Nanobody variants against a BrnT family toxin

Target, a BrnT family toxin from Cyanophyceae (possibly a single domain): MARSRFYLDRLKSTSNVHFPIEMKYQWDNNKATGNLRKHGIDFADAVSIFKDDLAITIFDERFEEERYVTIGIDALGRVLVVVYTVRGDEIRLISARKATRKEQQQYQEG

Starting binder, a nanobody (VHH): QVQLQESGGGLVQAGGSLRLSCAASGSVASLELMGWYRQAPGKQREFVAISDDDDTNYAGSVKGRFTISRDNAKNTVYLQMNSLEPEDTAVYYCNVEGLIDEYWGQGTQVTVSA

A model of the two together, with the target as the first chain:
């Protein structure tokens, strides 16, 4: 049973979020280009965080289409914060950035 | 809650300079990323600059002319805008991001006359 770790309980429900071993990764090309310009993170590189068993996932119920935020380590050793939605077996990236120093500490402590 | 207050906007001739400030107040302990966006009439809000403790990044249209900086003791972010052009005319918004929270200022008008 996969379990998410929480940083902000008021915005999050505990859920058994389980992704199939092979998820499909998708994104809007314009968002990917904008994200690379703003944050310096290529979405294609960022998806490797979903193999991090120690990743912390936060579930944001405020949006009509639910958004997930995952803090995890990528294949390059960077701790990232990735915002995405899930539809079936598809993960659709919205944004990806390096975790700040405080967020890295939260990841390490969790 | 975090409140953001921009200042420093105004009217300036092309080629001139302005310095915008954005002071954060309230529950400021969680403020990590601070940045600037702008929205010209009839256009979508666009990214201008962002800063964390170690890194800065800029939109291509402003790189080399604009400089973002921070004063963490005052919880304030600045945008130094040099070599201003009429195309820089917009409302400039301060933005602060935490892990899941995002805050926006009310905006400050920058008008660059030819």
């Amino acid at each position: 049973m996969a379990r998410s770790r929480f940083y902000l309980d008021r915005l999050k429900s505990t859920s058994n979020v389980h992704f199939p071993i092979e998820m499909k990764y998708q994104w809007d090309n314009n968002k990917a280009t904008g994200n690379l310009r703003k944050h310096g993170i290529d979405f294609a590189d960022a998806v490797s965080i979903f193999k991090d068993d120690l990743a912390i996932t936060i579930f944001d119920e405020r949006f009509e289409e639910e958004r997930y935020v995952t803090i995890g380590i990528d294949a390059l050793g960077r701790v990232l914060v990735v915002v995405y939605t899930v539809r079936g077996d598809e993960i659709r990236l919205i944004s990806a950035r390096k975790a700040t120093r405080k967020e890295q500490q939260q990841y390490q402590e969790g | 809650q975090v409140q953001l207050q921009e200042s420093g906007g105004g009217l300036v001739q092309a080629g001139g300079s302005l310095r915008l400030s954005c002071a954060a107040s309230g529950s400021v302990a969680s403020l990590e990323l601070m940045g600037w966006y702008r929205q010209a009439p009839g256009k979508q809000r666009e990214f201008v600059a962002i800063s964390d403790d170690d890194d800065t990044n800029y939109a291509g249209s402003v790189k080399g002319r604009f400089t973002i900086s921070r004063d963490n003791a005052k919880n304030t972010v600045y945008l130094q805008m040099n070599s201003l052009e009429p195309e820089d005319t917009a409302v400039y918004y301060c933005n602060v991001e935490g892990l899941i929270d995002e805050y926006w200022g009310q905006g400050t008008q920058v008008t660059v006359s030819a």

Numbering runs sequentially along each chain, without an antibody scheme. The target site combined a hydrophobic patch (Tyr7, Leu11, Ile58, Val69, Ile71, Val81) with many basic residues, including Lys38, Arg62, Arg97, Lys98, Arg101 and Lys102. The starting binder met the patch with CDR3, while its CDR1, CDR2 and framework lay mainly against the basic stretches.

All structures and effects described here came from computational prediction, and none was measured. Each variant was built on the best design so far, called the baseline, and compared with it.

The first variant swapped leucine 33 to valine, glycine 98 to threonine and isoleucine 100 to leucine, and against the baseline it likely won on binding. Val33 kept the target's Arg97 but left its Thr100, and position 98 still only grazed Arg97. Leu100 retained the target's Val69 but lost Leu11 and a backbone hydrogen bond to Arg62. The pose shifted, bringing the binder's Glu32 against the target's Glu103, and the binder's Asp53 against the target's Thr100 and into a hydrogen bond with the Arg101 backbone. That reseating may explain the gain, though no single swap could be credited. All three were carried forward.

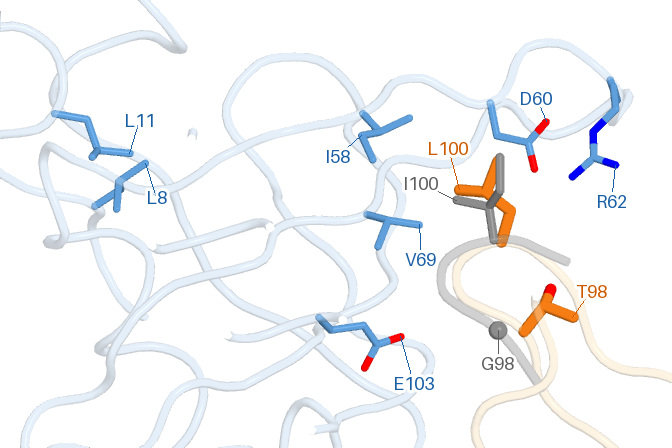
Isoleucine 100 to leucine and glycine 98 to threonine near the target's Leu11, Arg62 and Val69, with old side chains gray, new ones orange and target residues blue. Throughout, dashed lines are the polar contacts of just the one model drawn; the text goes by what most predictions agree on, which may be fewer bonds.

Within the binder, changing leucine 99 to arginine sharply decreased predicted affinity. Leu99, in CDR3, had rested on the target's Ile58, Val69, Ile71 and Val81. Arginine gained a salt bridge to the target's Glu103 and a hydrogen bond to its Gln106, but lost Ile71 and Val81, and the binder's contacts from Ala29 to Lys102 and from Asp53 to Arg101 were disrupted. The new polar bonds apparently could not repay the lost packing, and leucine stayed.

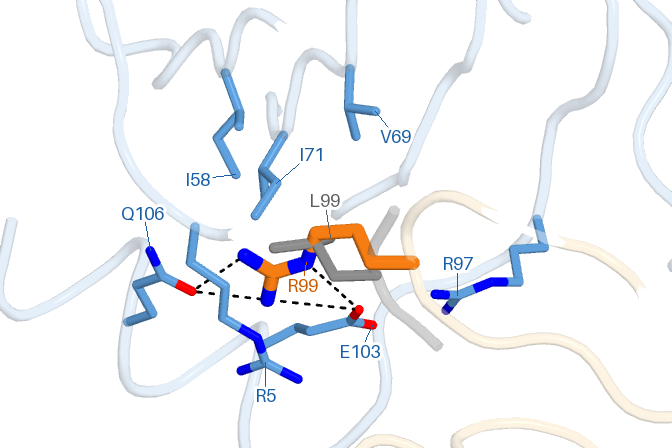
Leucine 99 to arginine among the target's Ile58, Val69, Ile71, Glu103 and Gln106.

Introducing alanine 29 to serine and serine 30 to glycine gave tighter predicted binding. In CDR1, position 29 kept its backbone hydrogen bond to the target's Lys102, while position 30 went from brushing that lysine to making no lasting contact. The contacts did not explain the gain, although glycine may have let the loop settle more easily. Both swaps joined the baseline.

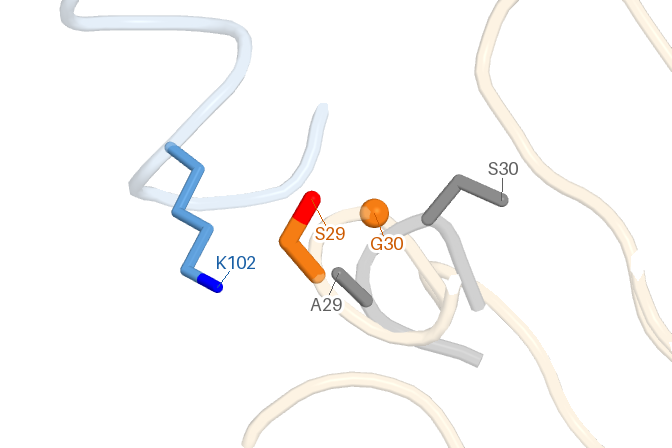
Alanine 29 to serine and serine 30 to glycine beside the target's Lys102.

Against the baseline, isoleucine 50 to aspartate, asparagine 95 to tyrosine and aspartate 101 to glutamine together likely lost heavily on binding. The variant could not be placed reliably on the target. Previously Ile50 had leaned on the target's Lys38, Asn95 had skimmed it, and Asp101 had formed a salt bridge with the target's Arg62, despite lying near the like-charged Asp60. Lost packing, added bulk or the missing charge could each have mattered.

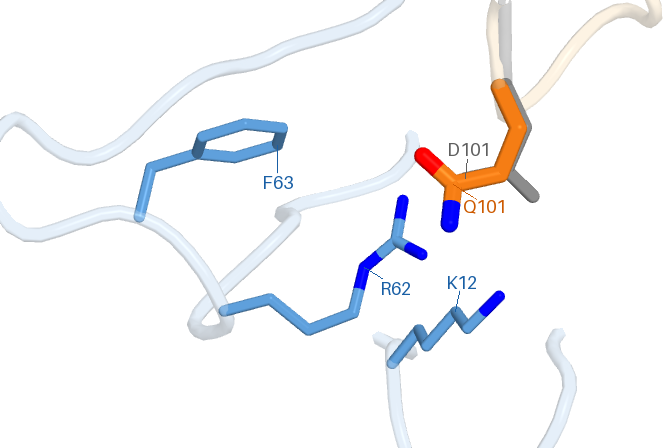
Aspartate 101 to glutamine near the target's Arg62 and Phe63, with the variant laid onto the earlier design's pose.

Changing glycine 30 to serine, valine 33 to leucine and leucine 100 to isoleucine, all starting residues, greatly decreased predicted affinity. Position 30 stayed clear of the target and position 33 stayed on its Arg97. In this comparison Leu100 lay on the target's Ile58 and Val69, whereas isoleucine kept only the backbone hydrogen bond to Arg62. The binder's Asp53 also lost the target's Thr100 and Arg101. Poorer seating of both CDR3 and CDR2 was a plausible cause, and the baseline stood.

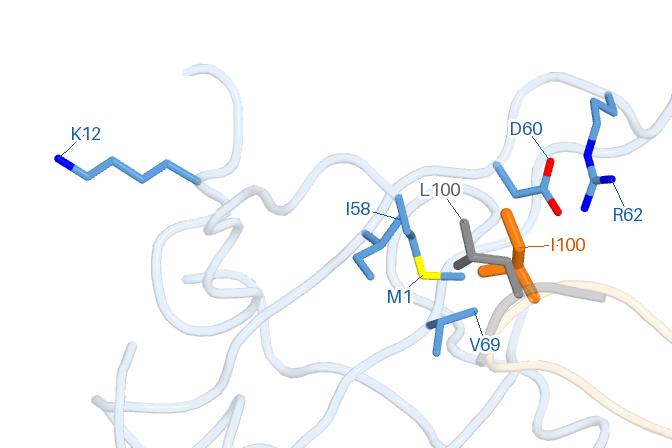
Leucine 100 to isoleucine near the target's Ile58, Asp60, Arg62 and Val69.

With leucine 99 to isoleucine alone, modelled binding became much looser. Isoleucine held on to the target's Ile71 but lost Ile58, Val69 and Val81. The two side chains are equally large and similarly hydrophobic, but isoleucine branches closer to the backbone, so shape probably mattered here as well as greasiness.

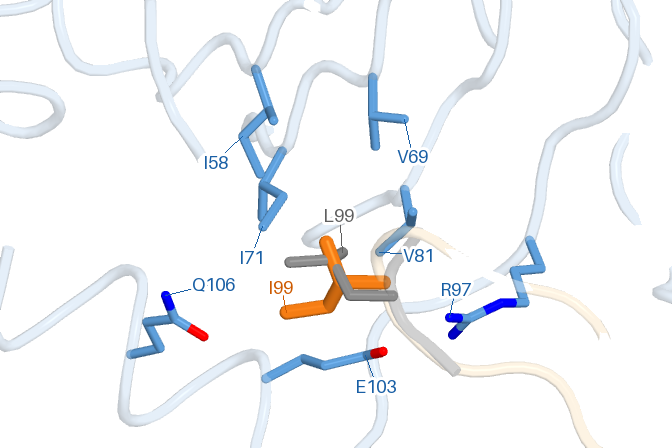
Leucine 99 to isoleucine among the target's Ile58, Val69, Ile71 and Val81.

Against the baseline, leucine 99 to tryptophan likely lost by a wide margin. No dependable pose emerged, so there were no new contacts to interpret. The rigid indole ring may have been too large for the space leucine filled between the target's aliphatic side chains.

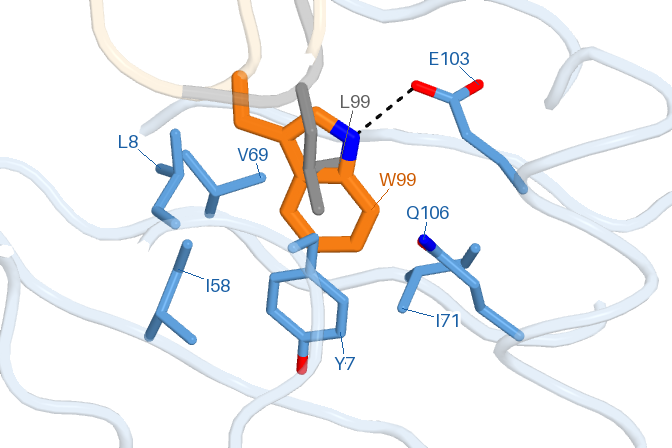
Leucine 99 to tryptophan near the target's Tyr7, Ile58, Val69 and Ile71.

Swapping serine 29 to threonine, asparagine 57 to histidine and leucine 99 to isoleucine steeply lowered predicted affinity. The binding mode became uncertain. In the baseline, Ser29 had bonded through its backbone to the target's Lys102, and Asn57 had hydrogen bonded to the backbone of the target's Arg37 and Lys38. Since Ile99 had been costly alone, little could be learned about the other swaps.

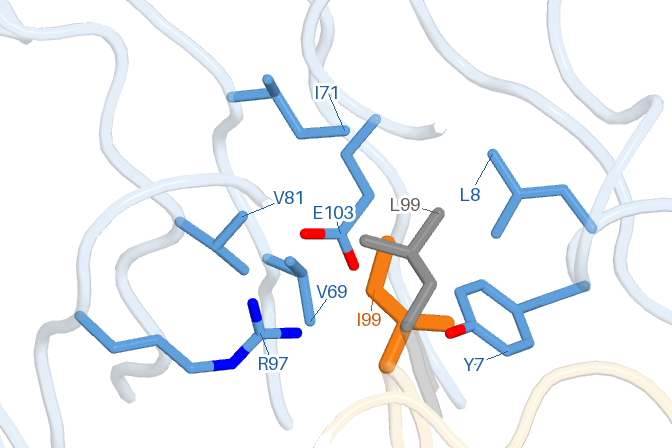
Leucine 99 to isoleucine near the target's Tyr7, Val69, Ile71 and Val81.

Introducing isoleucine 50 to proline, asparagine 95 to tyrosine and aspartate 101 to glycine gave far looser predicted binding, with no settled pose. These swaps again altered residues facing the target's Lys38 and removed the charge paired with its Arg62. Proline might also have distorted the binder's strand leading into CDR2, but the effects could not be separated.

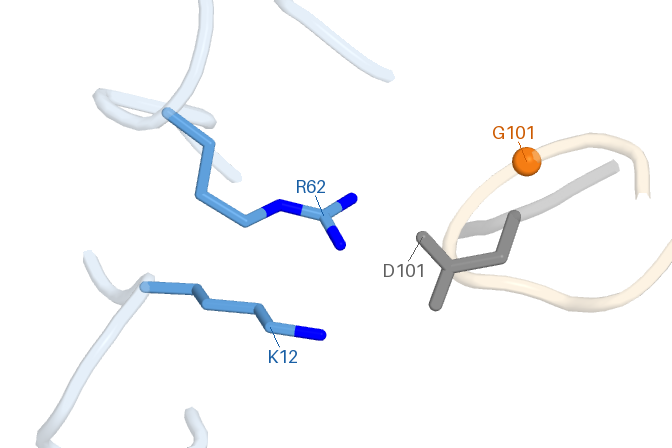
Aspartate 101 to glycine near the target's Lys12 and Arg62, with the variant laid onto the earlier design's pose.

Against the baseline, isoleucine 50 to histidine, leucine 99 to proline and leucine 100 to threonine likely lost badly on binding. No trustworthy complex resulted. Ile50 had covered the target's Lys38, and both leucines had lain on the hydrophobic patch. Proline constrains the backbone and threonine is short and polar, so CDR3 probably had little left to cover that patch.

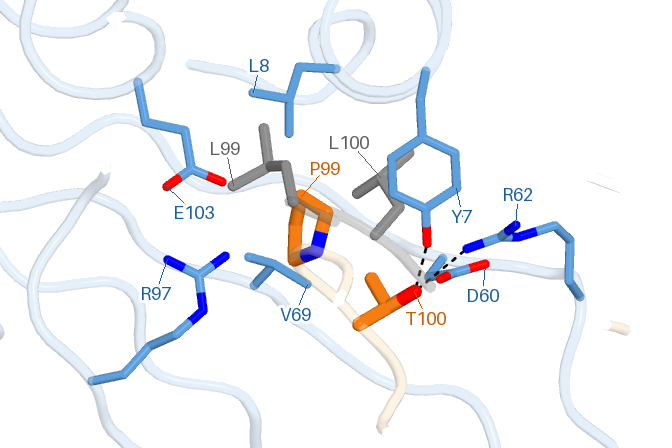
Leucine 99 to proline and leucine 100 to threonine near the target's Tyr7, Arg62 and Val69.

Within the binder, changing leucine 99 to isoleucine and glutamate 102 to asparagine strongly decreased predicted affinity. The pose was again unresolved. Glu102 had made only glancing contact with the target's Lys38, and disturbed packing at position 99 could have been enough to account for the loss.

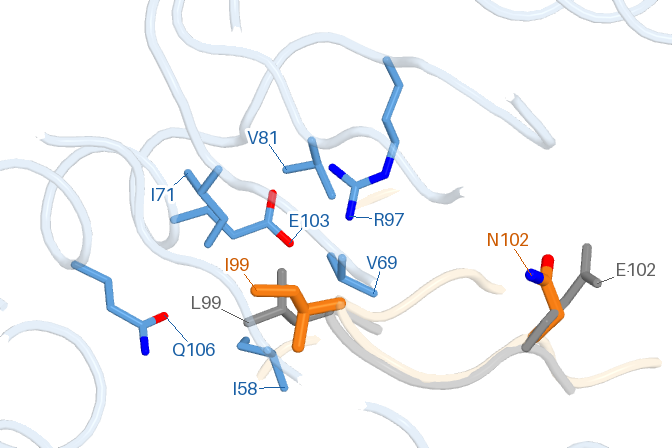
Leucine 99 to isoleucine beside the target's Ile58, Val69, Ile71 and Val81.

With asparagine 57 to serine and asparagine 95 to serine, computed binding became much looser. The binder adopted a different pose, in which Ser57 bonded to the backbone of the target's Arg62 instead of Arg37 and Lys38, and Ser95 made no persistent contact. Serine may have been too short to replace the bonds from Asn57, though that swap was not tested alone.

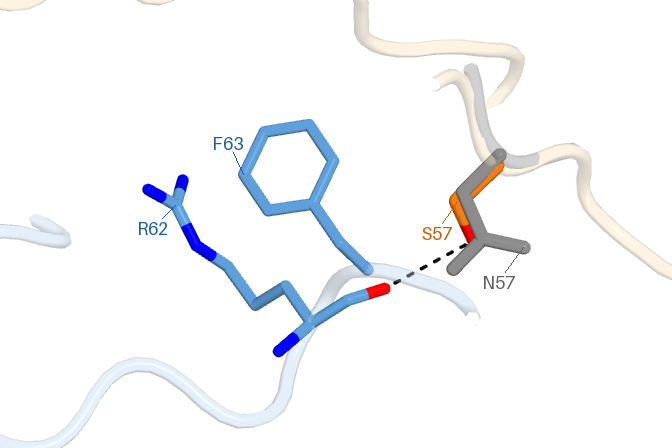
Asparagine 57 to serine near the target's Arg62 and Phe63, with the old binder laid onto the new pose.

Against the baseline, glutamate 32 to leucine with aspartate 55 to glutamate likely lost by a large margin. Glu32 had hydrogen bonded to the target's Thr100 and pressed against both it and Glu103, while Asp55 had paired with the target's Lys98. The binder docked differently, with Leu32 on the target's Tyr7 and Glu55 forming a salt bridge to its Arg67, close to the like-charged Glu65. Either larger side chain might have unsettled the original arrangement.

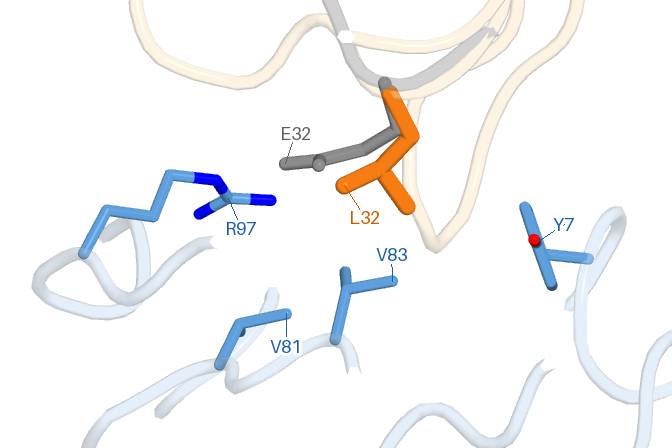
Glutamate 32 to leucine near the target's Tyr7, Val81 and Arg97, with the old binder laid onto the new pose.

Changing glutamate 32 to alanine increased the binder's predicted affinity. Alanine only brushed the target's Arg97, Thr100 and Glu103. The hydrogen bond to Thr100 disappeared, as did packing between the binder's Val33 and the target's Arg97, but so did a negative charge beside Glu103. Relieving that repulsion without adding bulk probably outweighed the lost contacts. Ala32 entered the baseline.

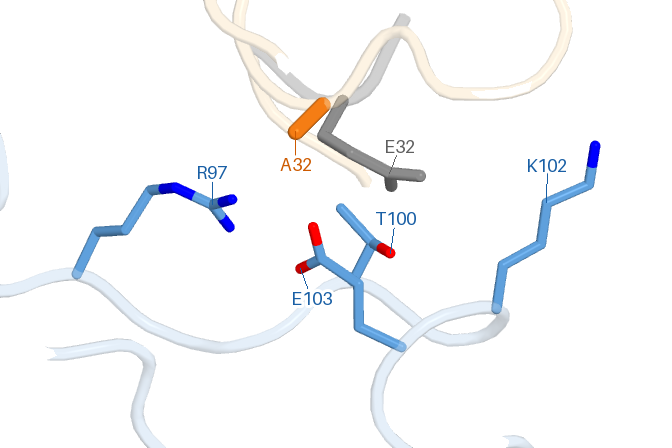
Glutamate 32 to alanine near the target's Arg97, Thr100, Lys102 and Glu103.

Introducing serine 29 to alanine, alanine 32 to glutamate and leucine 100 to isoleucine gave far looser predicted binding. Position 29 lost its bond to the target's Lys102. Glu32 recovered the target's Thr100, and Val33 regained Arg97, but the like-charge contact with Glu103 returned. Leu100, which in this baseline covered the target's Tyr7, Leu11 and Val69, gave way to an isoleucine that merely skimmed the patch. Each swap could have contributed, and none was kept.

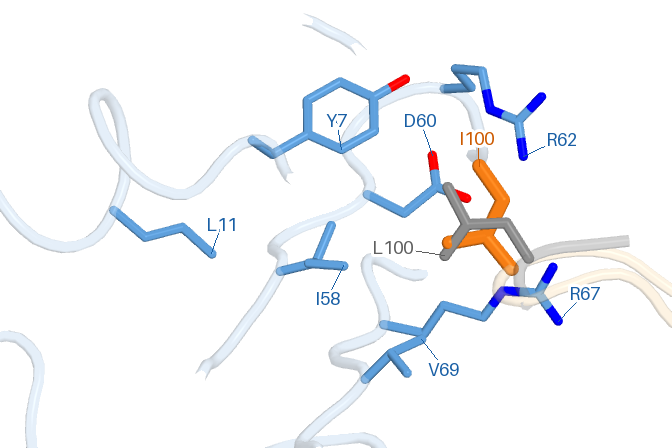
Leucine 100 to isoleucine near the target's Tyr7, Leu11, Ile58 and Val69.

Against the baseline, serine 29 to arginine with leucine 100 to isoleucine likely lost on binding. Arg29 only grazed the target's Lys102, without the backbone hydrogen bond, and Ile100 kept the target's Leu11 and Val69 but lost Tyr7. Either loss might explain the decline, and the baseline was unchanged.

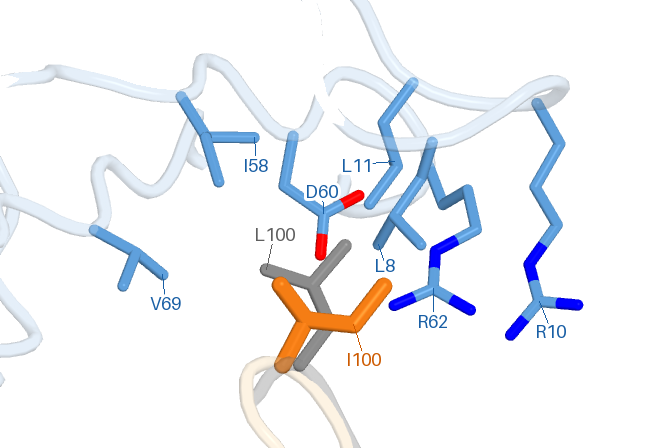
Leucine 100 to isoleucine near the target's Leu11, Ile58, Arg62 and Val69.

The best design overall was the glutamate 32 to alanine variant, which also carried Ser29, Gly30, Val33, Thr98 and Leu100. It was predicted to bind far better than the starting nanobody, with moderate confidence in its interface.

Final sequence: QVQLQESGGGLVQAGGSLRLSCAASGSVSGLAVMGWYRQAPGKQREFVAISDDDDTNYAGSVKGRFTISRDNAKNTVYLQMNSLEPEDTAVYYCNVETLLDEYWGQGTQVTVSA

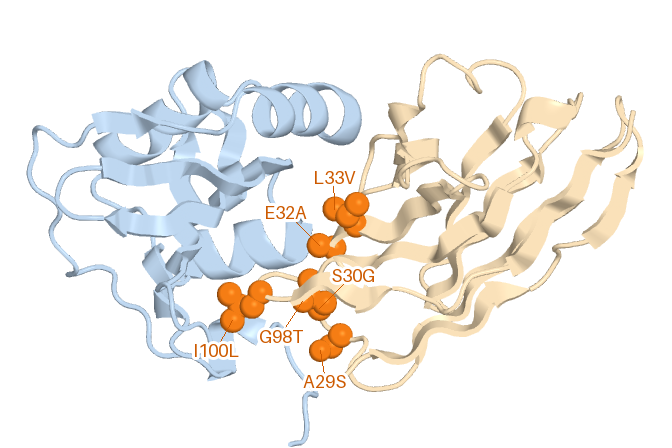
The whole final complex, with the target pale blue, the binder pale orange and side chains that differ from the start as orange spheres.

The predictions favored a pair of CDR3 leucines on the target's hydrophobic patch. Leu99, finally against Tyr7, Val69, Ile71, Val81 and Glu103, had the clearest support, since arginine, isoleucine and tryptophan each cost heavily alone. Leu100 covered Tyr7, Leu11 and Val69 and was favored over isoleucine, although always alongside other swaps.

Around the patch, the models favored acidic binder residues facing the target's basic ones: Asp53 and Asp54 at Arg101, Asp55 at Lys98, Glu97 at Lys38 and Arg97, and Asp101 at Arg62. The target's Lys38 was also enclosed by the binder's aromatic Tyr37 and Phe47 and aliphatic Ile50, with Asn57 bonding to its backbone. These residues were either left alone or changed only in combinations, so their individual importance remained uncertain.

In CDR1, the predictions favored small side chains: Ser29 bonding through its backbone to the target's Lys102, Gly30, Ala32, and Val33 against the target's His39. They argued against a negative charge at binder position 32 beside the target's Glu103, against reshaping or charging position 99, and against replacing several partners of the target's Lys38 at once.